# Mutating a nanobody against a death-on-curing family toxin

The target is a type II toxin-antitoxin system death-on-curing family toxin from unclassified Candidatus Dependentiae.

Target sequence: MTKSIKFLQAKEILEIHKNIIETYGGALGIRSNHLFLSAIAQPEFKIQNKYVHKNIYLMTAAYLFHLIKNHPFVDGNKRTSVASALLFLTINKTKINITEKQLTELSLKTATTKITKEKIAAILKK

Starting nanobody, numbered sequentially along the chain: QVQLVESGGGSVQAGGSLRLSCAASGKSLFMRPVGWFRQAPGKEREGVAALFSLLGLTYYADSVKGRFTVSLDNAKNTVYLQMNSLKPEDTALYYCAASKRVGGVTLRPEDYDYWGQGTQVTVSA

Backbone model:
Amino acid sequence: MTKSIKFLQAKEILEIHKNIIETYGGALGIRSNHLFLSAIAQPEFKIQNKYVHKNIYLMTAAYLFHLIKNHPFVDGNKRTSVASALLFLTINKTKINITEKQLTELSLKTATTKITKEKIAAILKK
Amino acid sequence: QVQLVESGGGSVQAGGSLRLSCAASGKSLFMRPVGWFRQAPGKEREGVAALFSLLGLTYYADSVKGRFTVSLDNAKNTVYLQMNSLKPEDTALYYCAASKRVGGVTLRPEDYDYWGQGTQVTVSA
């Protein structure tokens, strides 16, 4: 990658969560702050100054995966995770062709199965 | 499928205001890019304003910044374009559009898949 990657700030994800609860209902709020912060730290995590998630699709998969698995919100975890993944792609000007239905199905699979971040990334890329 | 119906167009004198509405049926506008476009006679269709409410993103053409505001009433599945300080050059057929993809927000007409019939806005000097 020749351009620096823009990662999501906690405040951006919290605003998305608020919008989702206002739209779909449910209880607003964070169930676990540390699970939230842990999840959003994963996409930018480095070992020896190299990203563990080696491309933008894998970083996007990390947002989706860790927000869903950590379940940090009272309600709206899948929808917030999907929207966070989309925002990350959008601010990094990365186009995807996946439909909202396909992304919803992917989020459910992520929540209910042992799908890997590599598999998620492959689905997002194609 | 998404069906889009614009309303609120009309005639107004320069300096006036209009609010356009675009009611959608079928699919939610909250979860997809929505845009307002306009086409004057003999000109290309151009993007005016765009919104992706799920992500909190809005964009405006330079020619309308500070005068126009795009918004969504999610309960009514209706997007609005508030047009203030109207000028004769704002005269055009205004279209509402939505994308079937969940990609980024643009003012490019080719990135949108569903289109309304248009509503005429005429601004007299």
């Amino acid at each position: 990658m020749t351009k620096s990657i823009k990662f999501l700030q906690a405040k951006e994800i919290l605003e998305i969560h608020k919008n989702i609860i206002e739209t779909y209902g449910g209880a607003l709020g964070i169930r676990s702050n540390h699970l939230f912060l842990s999840a959003i730290a994963q996409p930018e995590f480095k070992i020896q100054n190299k990203y563990v998630h080696k491309n933008i699709y894998l970083m996007t998969a990390a947002y989706l995966f860790h927000l869903i698995k950590n379940h940090p919100f009272v309600d709206g975890n899948k929808r917030t995770s999907v929207a966070s993944a989309l925002l990350f792609l959008t601010i990094n000007k990365t186009k995807i062709n996946i439909t909202e239905k396909q992304l919803t199905e992917l989020s459910l699979k992520t929540a209910t199965t042992k799908i890997t971040k590599e598999k998620i990334a492959a689905i997002l890329k194609k | 499928q998404v069906q889009l119906v614009e309303s609120g167009g009309g005639s107004v004198q320069a300096g006036g205001s209009l609010r356009l509405s675009c009611a959608a049926s079928g699919k939610s506008l909250f979860m997809r890019p929505v845009g307002w476009f306009r086409q004057a006679p003999g000109k290309e269709r151009e993007g005016v304003a765009a919104l992706f409410s799920l992500l909190g993103l809005t964009y405006y053409a330079d020619s309308v910044k500070g005068r126009f505001t795009v918004s969504l009433d999610n309960a009514k599945n209706t997007v609005y374009l508030q047009m203030n300080s109207l000028k004769p050059e704002d005269t055009a057929l205004y279209y509402c559009a939505a994308s079937k993809r969940v990609g980024g927000v643009t003012l490019r007409p080719e990135d949108y898949d569903y289109w309304g019939q248009g509503t005429q806005v005429t601004v007299s000097a």

All structures and effects on binding are computed, and none has been tested experimentally.

Candidate 1. The binder is changed by Arg32Lys in CDR1 and Val102His in CDR3. Arg32 forms a salt bridge with target Glu100, while Val102 packs against target Leu86 and Glu100. What follows for predicted binding is severe impairment. The complex cannot be modeled reliably. Lysine may reproduce the salt bridge poorly, or histidine may be too polar beside Leu86, but their effects cannot be separated.

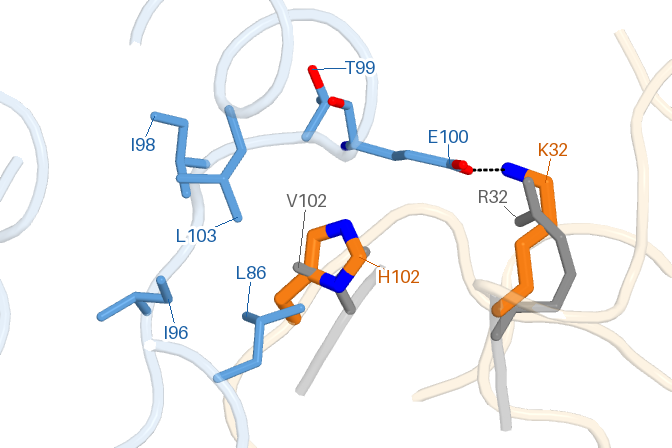
Arg32Lys and Val102His near target Leu86, Ile96 and Glu100, with old side chains gray, new ones orange and target residues blue. These views use one predicted model apiece and draw its polar contacts as dashes; the description keeps to bonds found in a majority of the models.

Candidate 2. Leu57Tyr replaces a CDR2 leucine that rests against target Leu87. Once it is introduced, the nanobody is predicted to bind far more weakly. No dependable binding arrangement emerges, perhaps because a large, rigid ring cannot fit where leucine does.

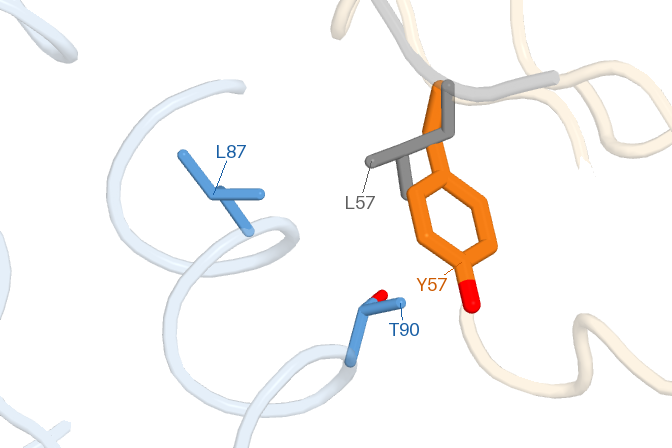
Leu57Tyr beside target Leu87 and Thr90.

Candidate 3. Leu54Ile alters a CDR2 residue that lies against target Ile20 and Ala83. It is worth a look because it hardly moves predicted binding. Isoleucine keeps both contacts, suggesting that either aliphatic shape suits this nonpolar patch. Binder Asp111 also gains a salt bridge to target Lys95, without evident net benefit.

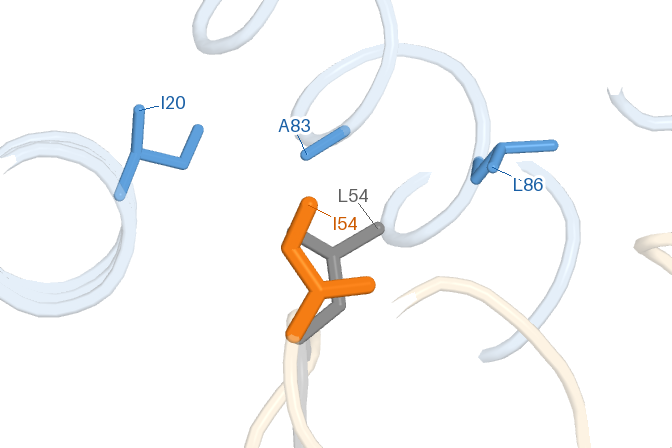
Leu54Ile with target Ile20, Ala83 and Leu86.

Candidate 4. The binder is changed by Val102Lys alone, at the valine touching target Leu86 and Glu100. What follows is a large predicted loss of binding, and the binder's placement becomes uncertain. Although the acidic Glu100 might seem a natural partner for lysine, burying a charge beside Leu86 probably costs more than pairing could repay.

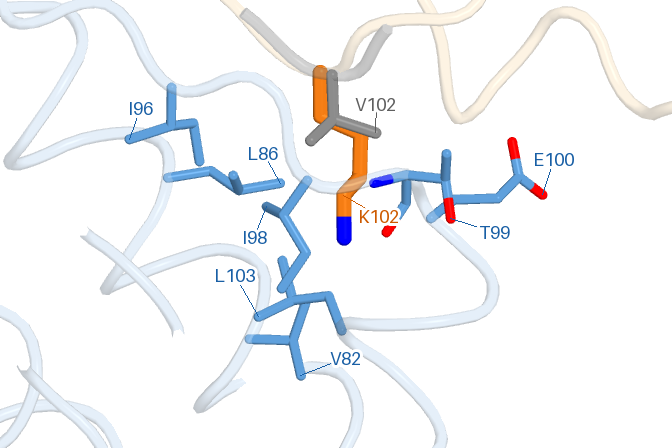
Val102Lys overlaid on the parent structure, near target Leu86, Ile98 and Glu100.

Candidate 5. Val102Phe puts an aromatic ring in place of the same valine, next to target Leu86 and Glu100. Once it is introduced, modeled binding is neither appreciably tighter nor weaker. Phenylalanine retains those contacts and reaches target Thr99 and Leu103. The site apparently accepts nonpolar bulk without rewarding it.

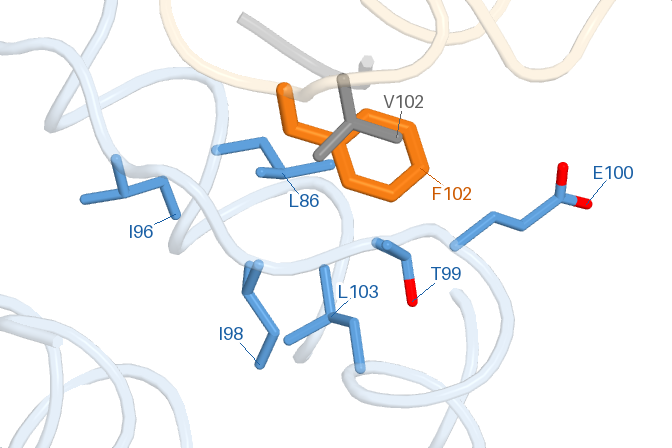
Val102Phe among target Leu86, Thr99, Glu100 and Leu103.

Candidate 6. Val105Leu lengthens a CDR3 residue that has no consistent contact with the target. It merits attention because it improves predicted binding. Leucine only grazes target Thr90, which hardly explains the gain. Elsewhere, binder Arg101 hydrogen-bonds to target Asn97, binder Gly103 forms a backbone-to-backbone hydrogen bond with target Ile96, and binder Asp111 pairs with target Lys95. The mutation may therefore help indirectly, by settling the loop. This candidate becomes the parent sequence.

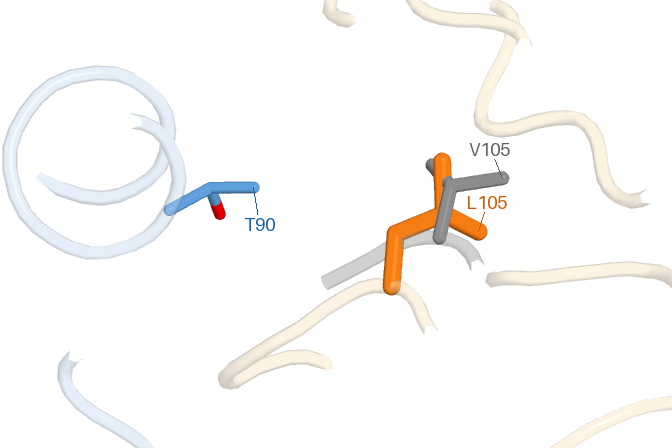
Val105Leu near target Thr90.

Candidate 7. The binder is changed by Met31Thr and Gly103Asn. Met31, in CDR1, packs against target Tyr24 and Glu100, and Gly103 makes the backbone bond to target Ile96. What follows for predicted binding is enhancement. Thr31 hydrogen-bonds to target Glu100, while Asn103 touches target Leu86 and bonds to the backbone of target Thr94. Binder Gly104 gains a backbone hydrogen bond to target Thr90. Binder Val102 exchanges its packing and backbone bond with target Ile98 for contact with Ile96 and Thr99, and binder Arg101 stops packing on target Asn97. The new polar contacts plausibly outweigh the losses, though neither mutation can be credited alone. Both enter the parent sequence.

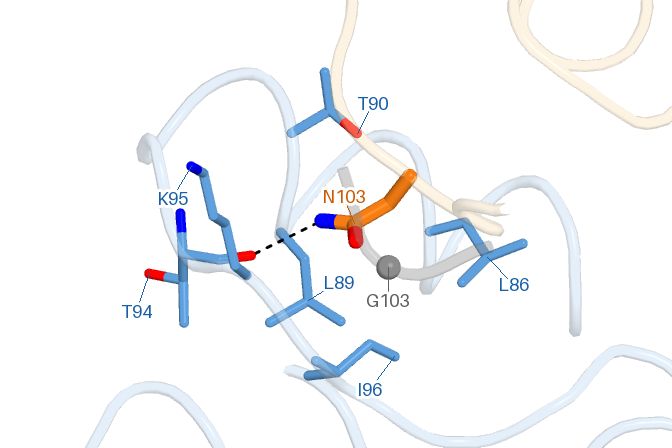
Gly103Asn with target Leu86, Thr90, Thr94 and Ile96.

Candidate 8. Phe30Tyr adds a hydroxyl to a CDR1 ring lying against target Asn19, Thr23 and Tyr24, while Phe52His replaces a CDR2 residue with no lasting target contact. Once both are introduced, the nanobody is predicted to bind more tightly. Tyr30 still packs on Thr23 and Tyr24 and now hydrogen-bonds to Asn19 and Thr23, whereas His52 makes no stable contact. The backbone of binder Leu54 bonds to target Asn19, binder Asn103 bonds to target Thr90, and binder Thr31 packs on target Glu100, although binder Val102 leaves target Thr99. Tyrosine seems well suited to this partly polar surface, but histidine may contribute indirectly. The parent sequence acquires both mutations.

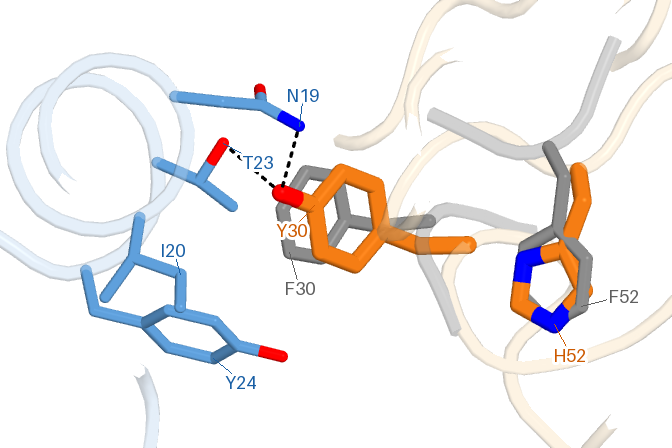
Phe30Tyr and Phe52His, shown with target Asn19, Thr23 and Tyr24.

Candidate 9. Val102Leu enlarges the valine that now touches target Leu86, Ile96 and Glu100. It is instructive because it leaves predicted binding about the same. Leucine keeps Leu86 and Glu100 but loses Ile96. As with phenylalanine, nonpolar character seems to matter more here than exact shape.

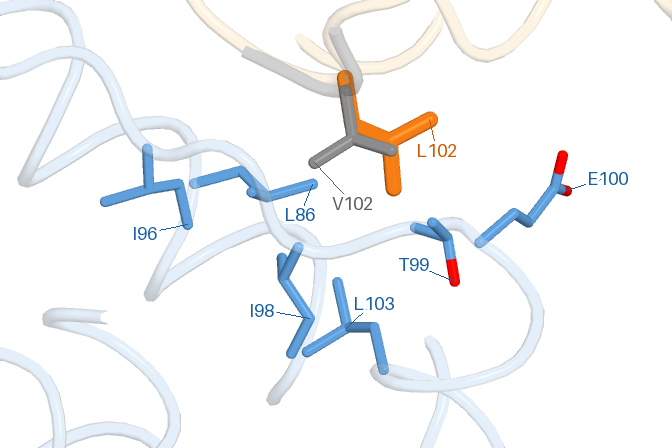
Val102Leu near target Leu86, Ile96 and Glu100.

Candidate 10. The binder is changed by Arg108Glu, reversing a positive CDR3 charge that sits near the positive Lys95 of the target. What follows for predicted binding is essentially no net effect. Glutamate finds no steady partner, and binder Val102 loses contact with target Ile96. The like charges may be too exposed to water to repel strongly.

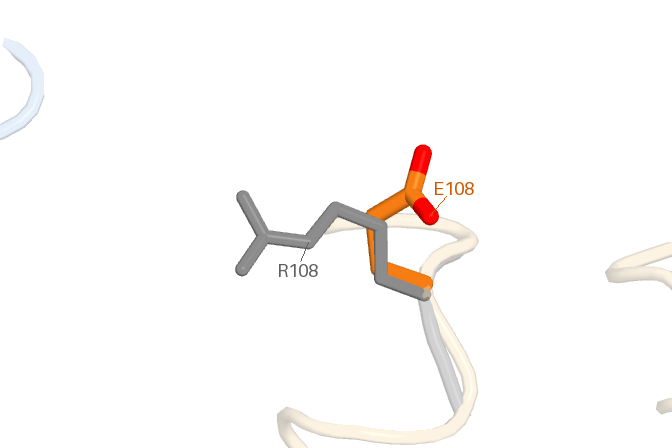
Arg108Glu, with no target residue close enough to be drawn.

Candidate 11. Ser53Ala alters a CDR2 residue whose backbone hydrogen-bonds to target Asn19, and Val102Leu again replaces the valine against target Leu86, Ile96 and Glu100. Once they are introduced, expected binding stays about level. Ala53 keeps the backbone bond, so the serine hydroxyl appears dispensable. Leu102 again misses Ile96, and binder Asn103 loses its bond to target Thr90.

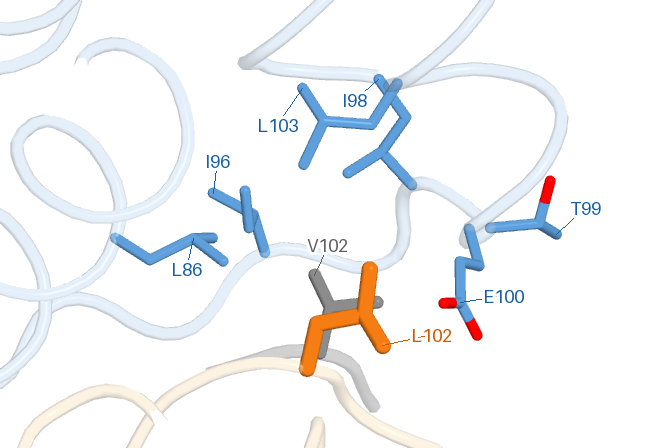
Val102Leu with target Leu86, Ile96 and Glu100.

Candidate 12. Tyr30Leu removes the ring that packs on target Thr23 and Tyr24 and bonds to Asn19 and Thr23, while Leu57Pro replaces a leucine now touching target Leu87 and Thr90. The pair is worth a look because it greatly impairs predicted binding. Leu30 retains only packing on Thr23, and Pro57 only on Leu87. Binder Ser53 and Gly104 lose their backbone bonds to target Asn19 and Thr90, respectively, and binder Leu54 leaves target Ala83. Leucine cannot replace the tyrosine hydroxyl, and proline may distort CDR2, so either could be responsible.

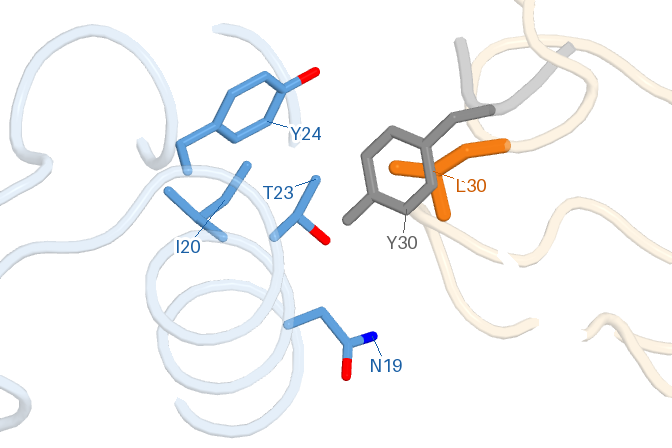
Tyr30Leu near target Asn19, Thr23 and Tyr24.

Candidate 13. The binder is changed by Leu54Tyr and Asn103Met. Leu54 packs on target Ile20 and Ala83, with its backbone bonded to target Asn19. Asn103 touches target Leu86 and hydrogen-bonds to target Thr90 and the backbone of Thr94 and Ile96. What follows is a steep predicted decline in binding, with no reliable model of the complex. Tyrosine may crowd the nonpolar patch, methionine lacks the hydrogen-bonding amide, and the share of each is unknown.

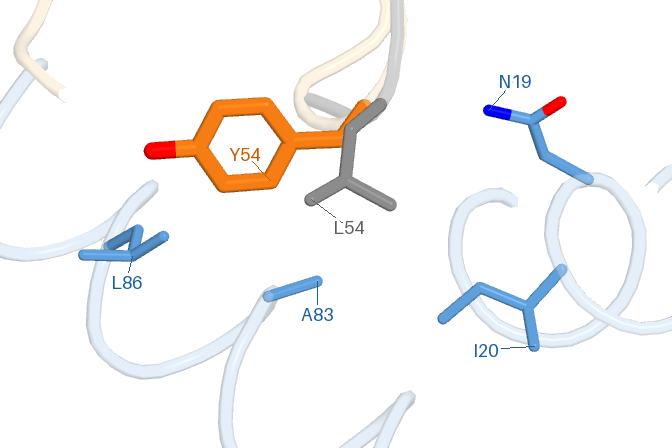
Leu54Tyr overlaid on the parent structure, beside target Asn19, Ile20 and Ala83.

Candidate 14. Leu57Ser shortens the side chain against target Leu87 and Thr90, and Leu105Ile reshapes the one that brushes Thr90. Once both are introduced, the nanobody is expected to be a far weaker binder, and its position on the target is unresolved. Serine probably sacrifices nonpolar packing. Isoleucine, branched near the backbone like the original valine, might also unsettle CDR3.

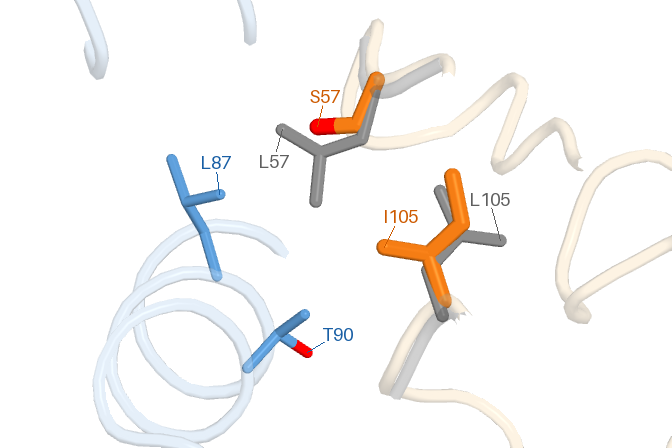
Leu57Ser and Leu105Ile overlaid on the parent structure, near target Leu87 and Thr90.

Candidate 15. Leu57Phe alone replaces the leucine against target Leu87 and Thr90. It deserves attention because it sharply weakens predicted binding. No trustworthy complex is obtained. Since phenylalanine fares poorly just as tyrosine does, the likely obstacle is the ring rather than the hydroxyl.

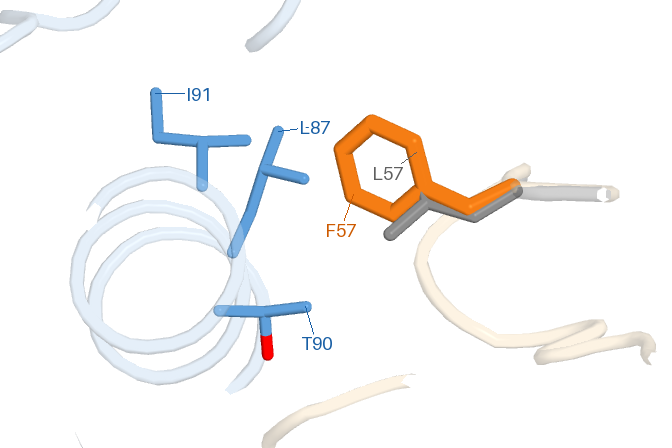
Leu57Phe overlaid on the parent structure, beside target Leu87, Thr90 and Ile91.

The best design is candidate 8, which carries Phe30Tyr, Met31Thr, Phe52His, Gly103Asn and Val105Leu. It is predicted to bind far better than the starting nanobody, and its interface is modeled with confidence.

Final sequence: QVQLVESGGGSVQAGGSLRLSCAASGKSLYTRPVGWFRQAPGKEREGVAALHSLLGLTYYADSVKGRFTVSLDNAKNTVYLQMNSLKPEDTALYYCAASKRVNGLTLRPEDYDYWGQGTQVTVSA

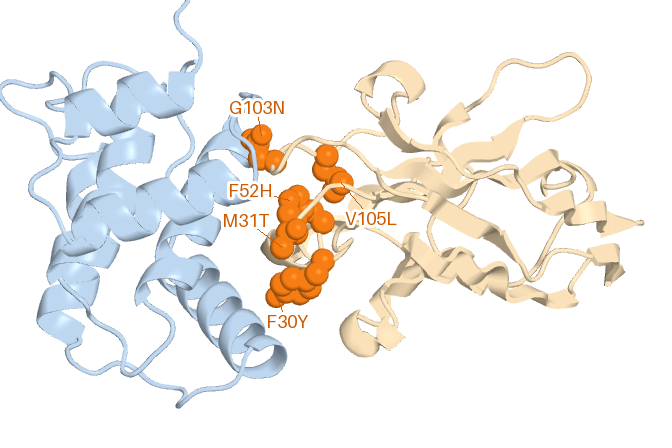
The final complex, with the target pale blue, the binder pale orange and side chains that differ from the start as orange spheres.

Against this target, the predictions favor an aliphatic center bordered by hydrogen bonds. Binder Leu54, Leu55 and Leu57 cover target Ile20, Ala83, Leu86 and Leu87, with isoleucine acceptable at 54. Binder position 102, beside target Leu86, suits a nonpolar side chain such as valine, leucine or phenylalanine, and leucine is preferred to valine at 105. On one flank, the favored design places binder Tyr30 against target Asn19, Thr23 and Tyr24, and binder Thr31 and Arg32 against target Glu100. On the other, binder Arg101, Asn103, Gly104 and Asp111 make polar contacts with target Thr90 and the loop from Thr94 to Asn97. The support for Tyr30, Thr31 and Asn103 comes from paired mutations.

The predictions argue most clearly against aromatic rings at binder position 57 and lysine at 102. Proline or serine at 57, leucine at 30, lysine at 32, tyrosine at 54, histidine at 102, methionine at 103 and isoleucine at 105 also warrant caution, although each is tested only alongside another mutation.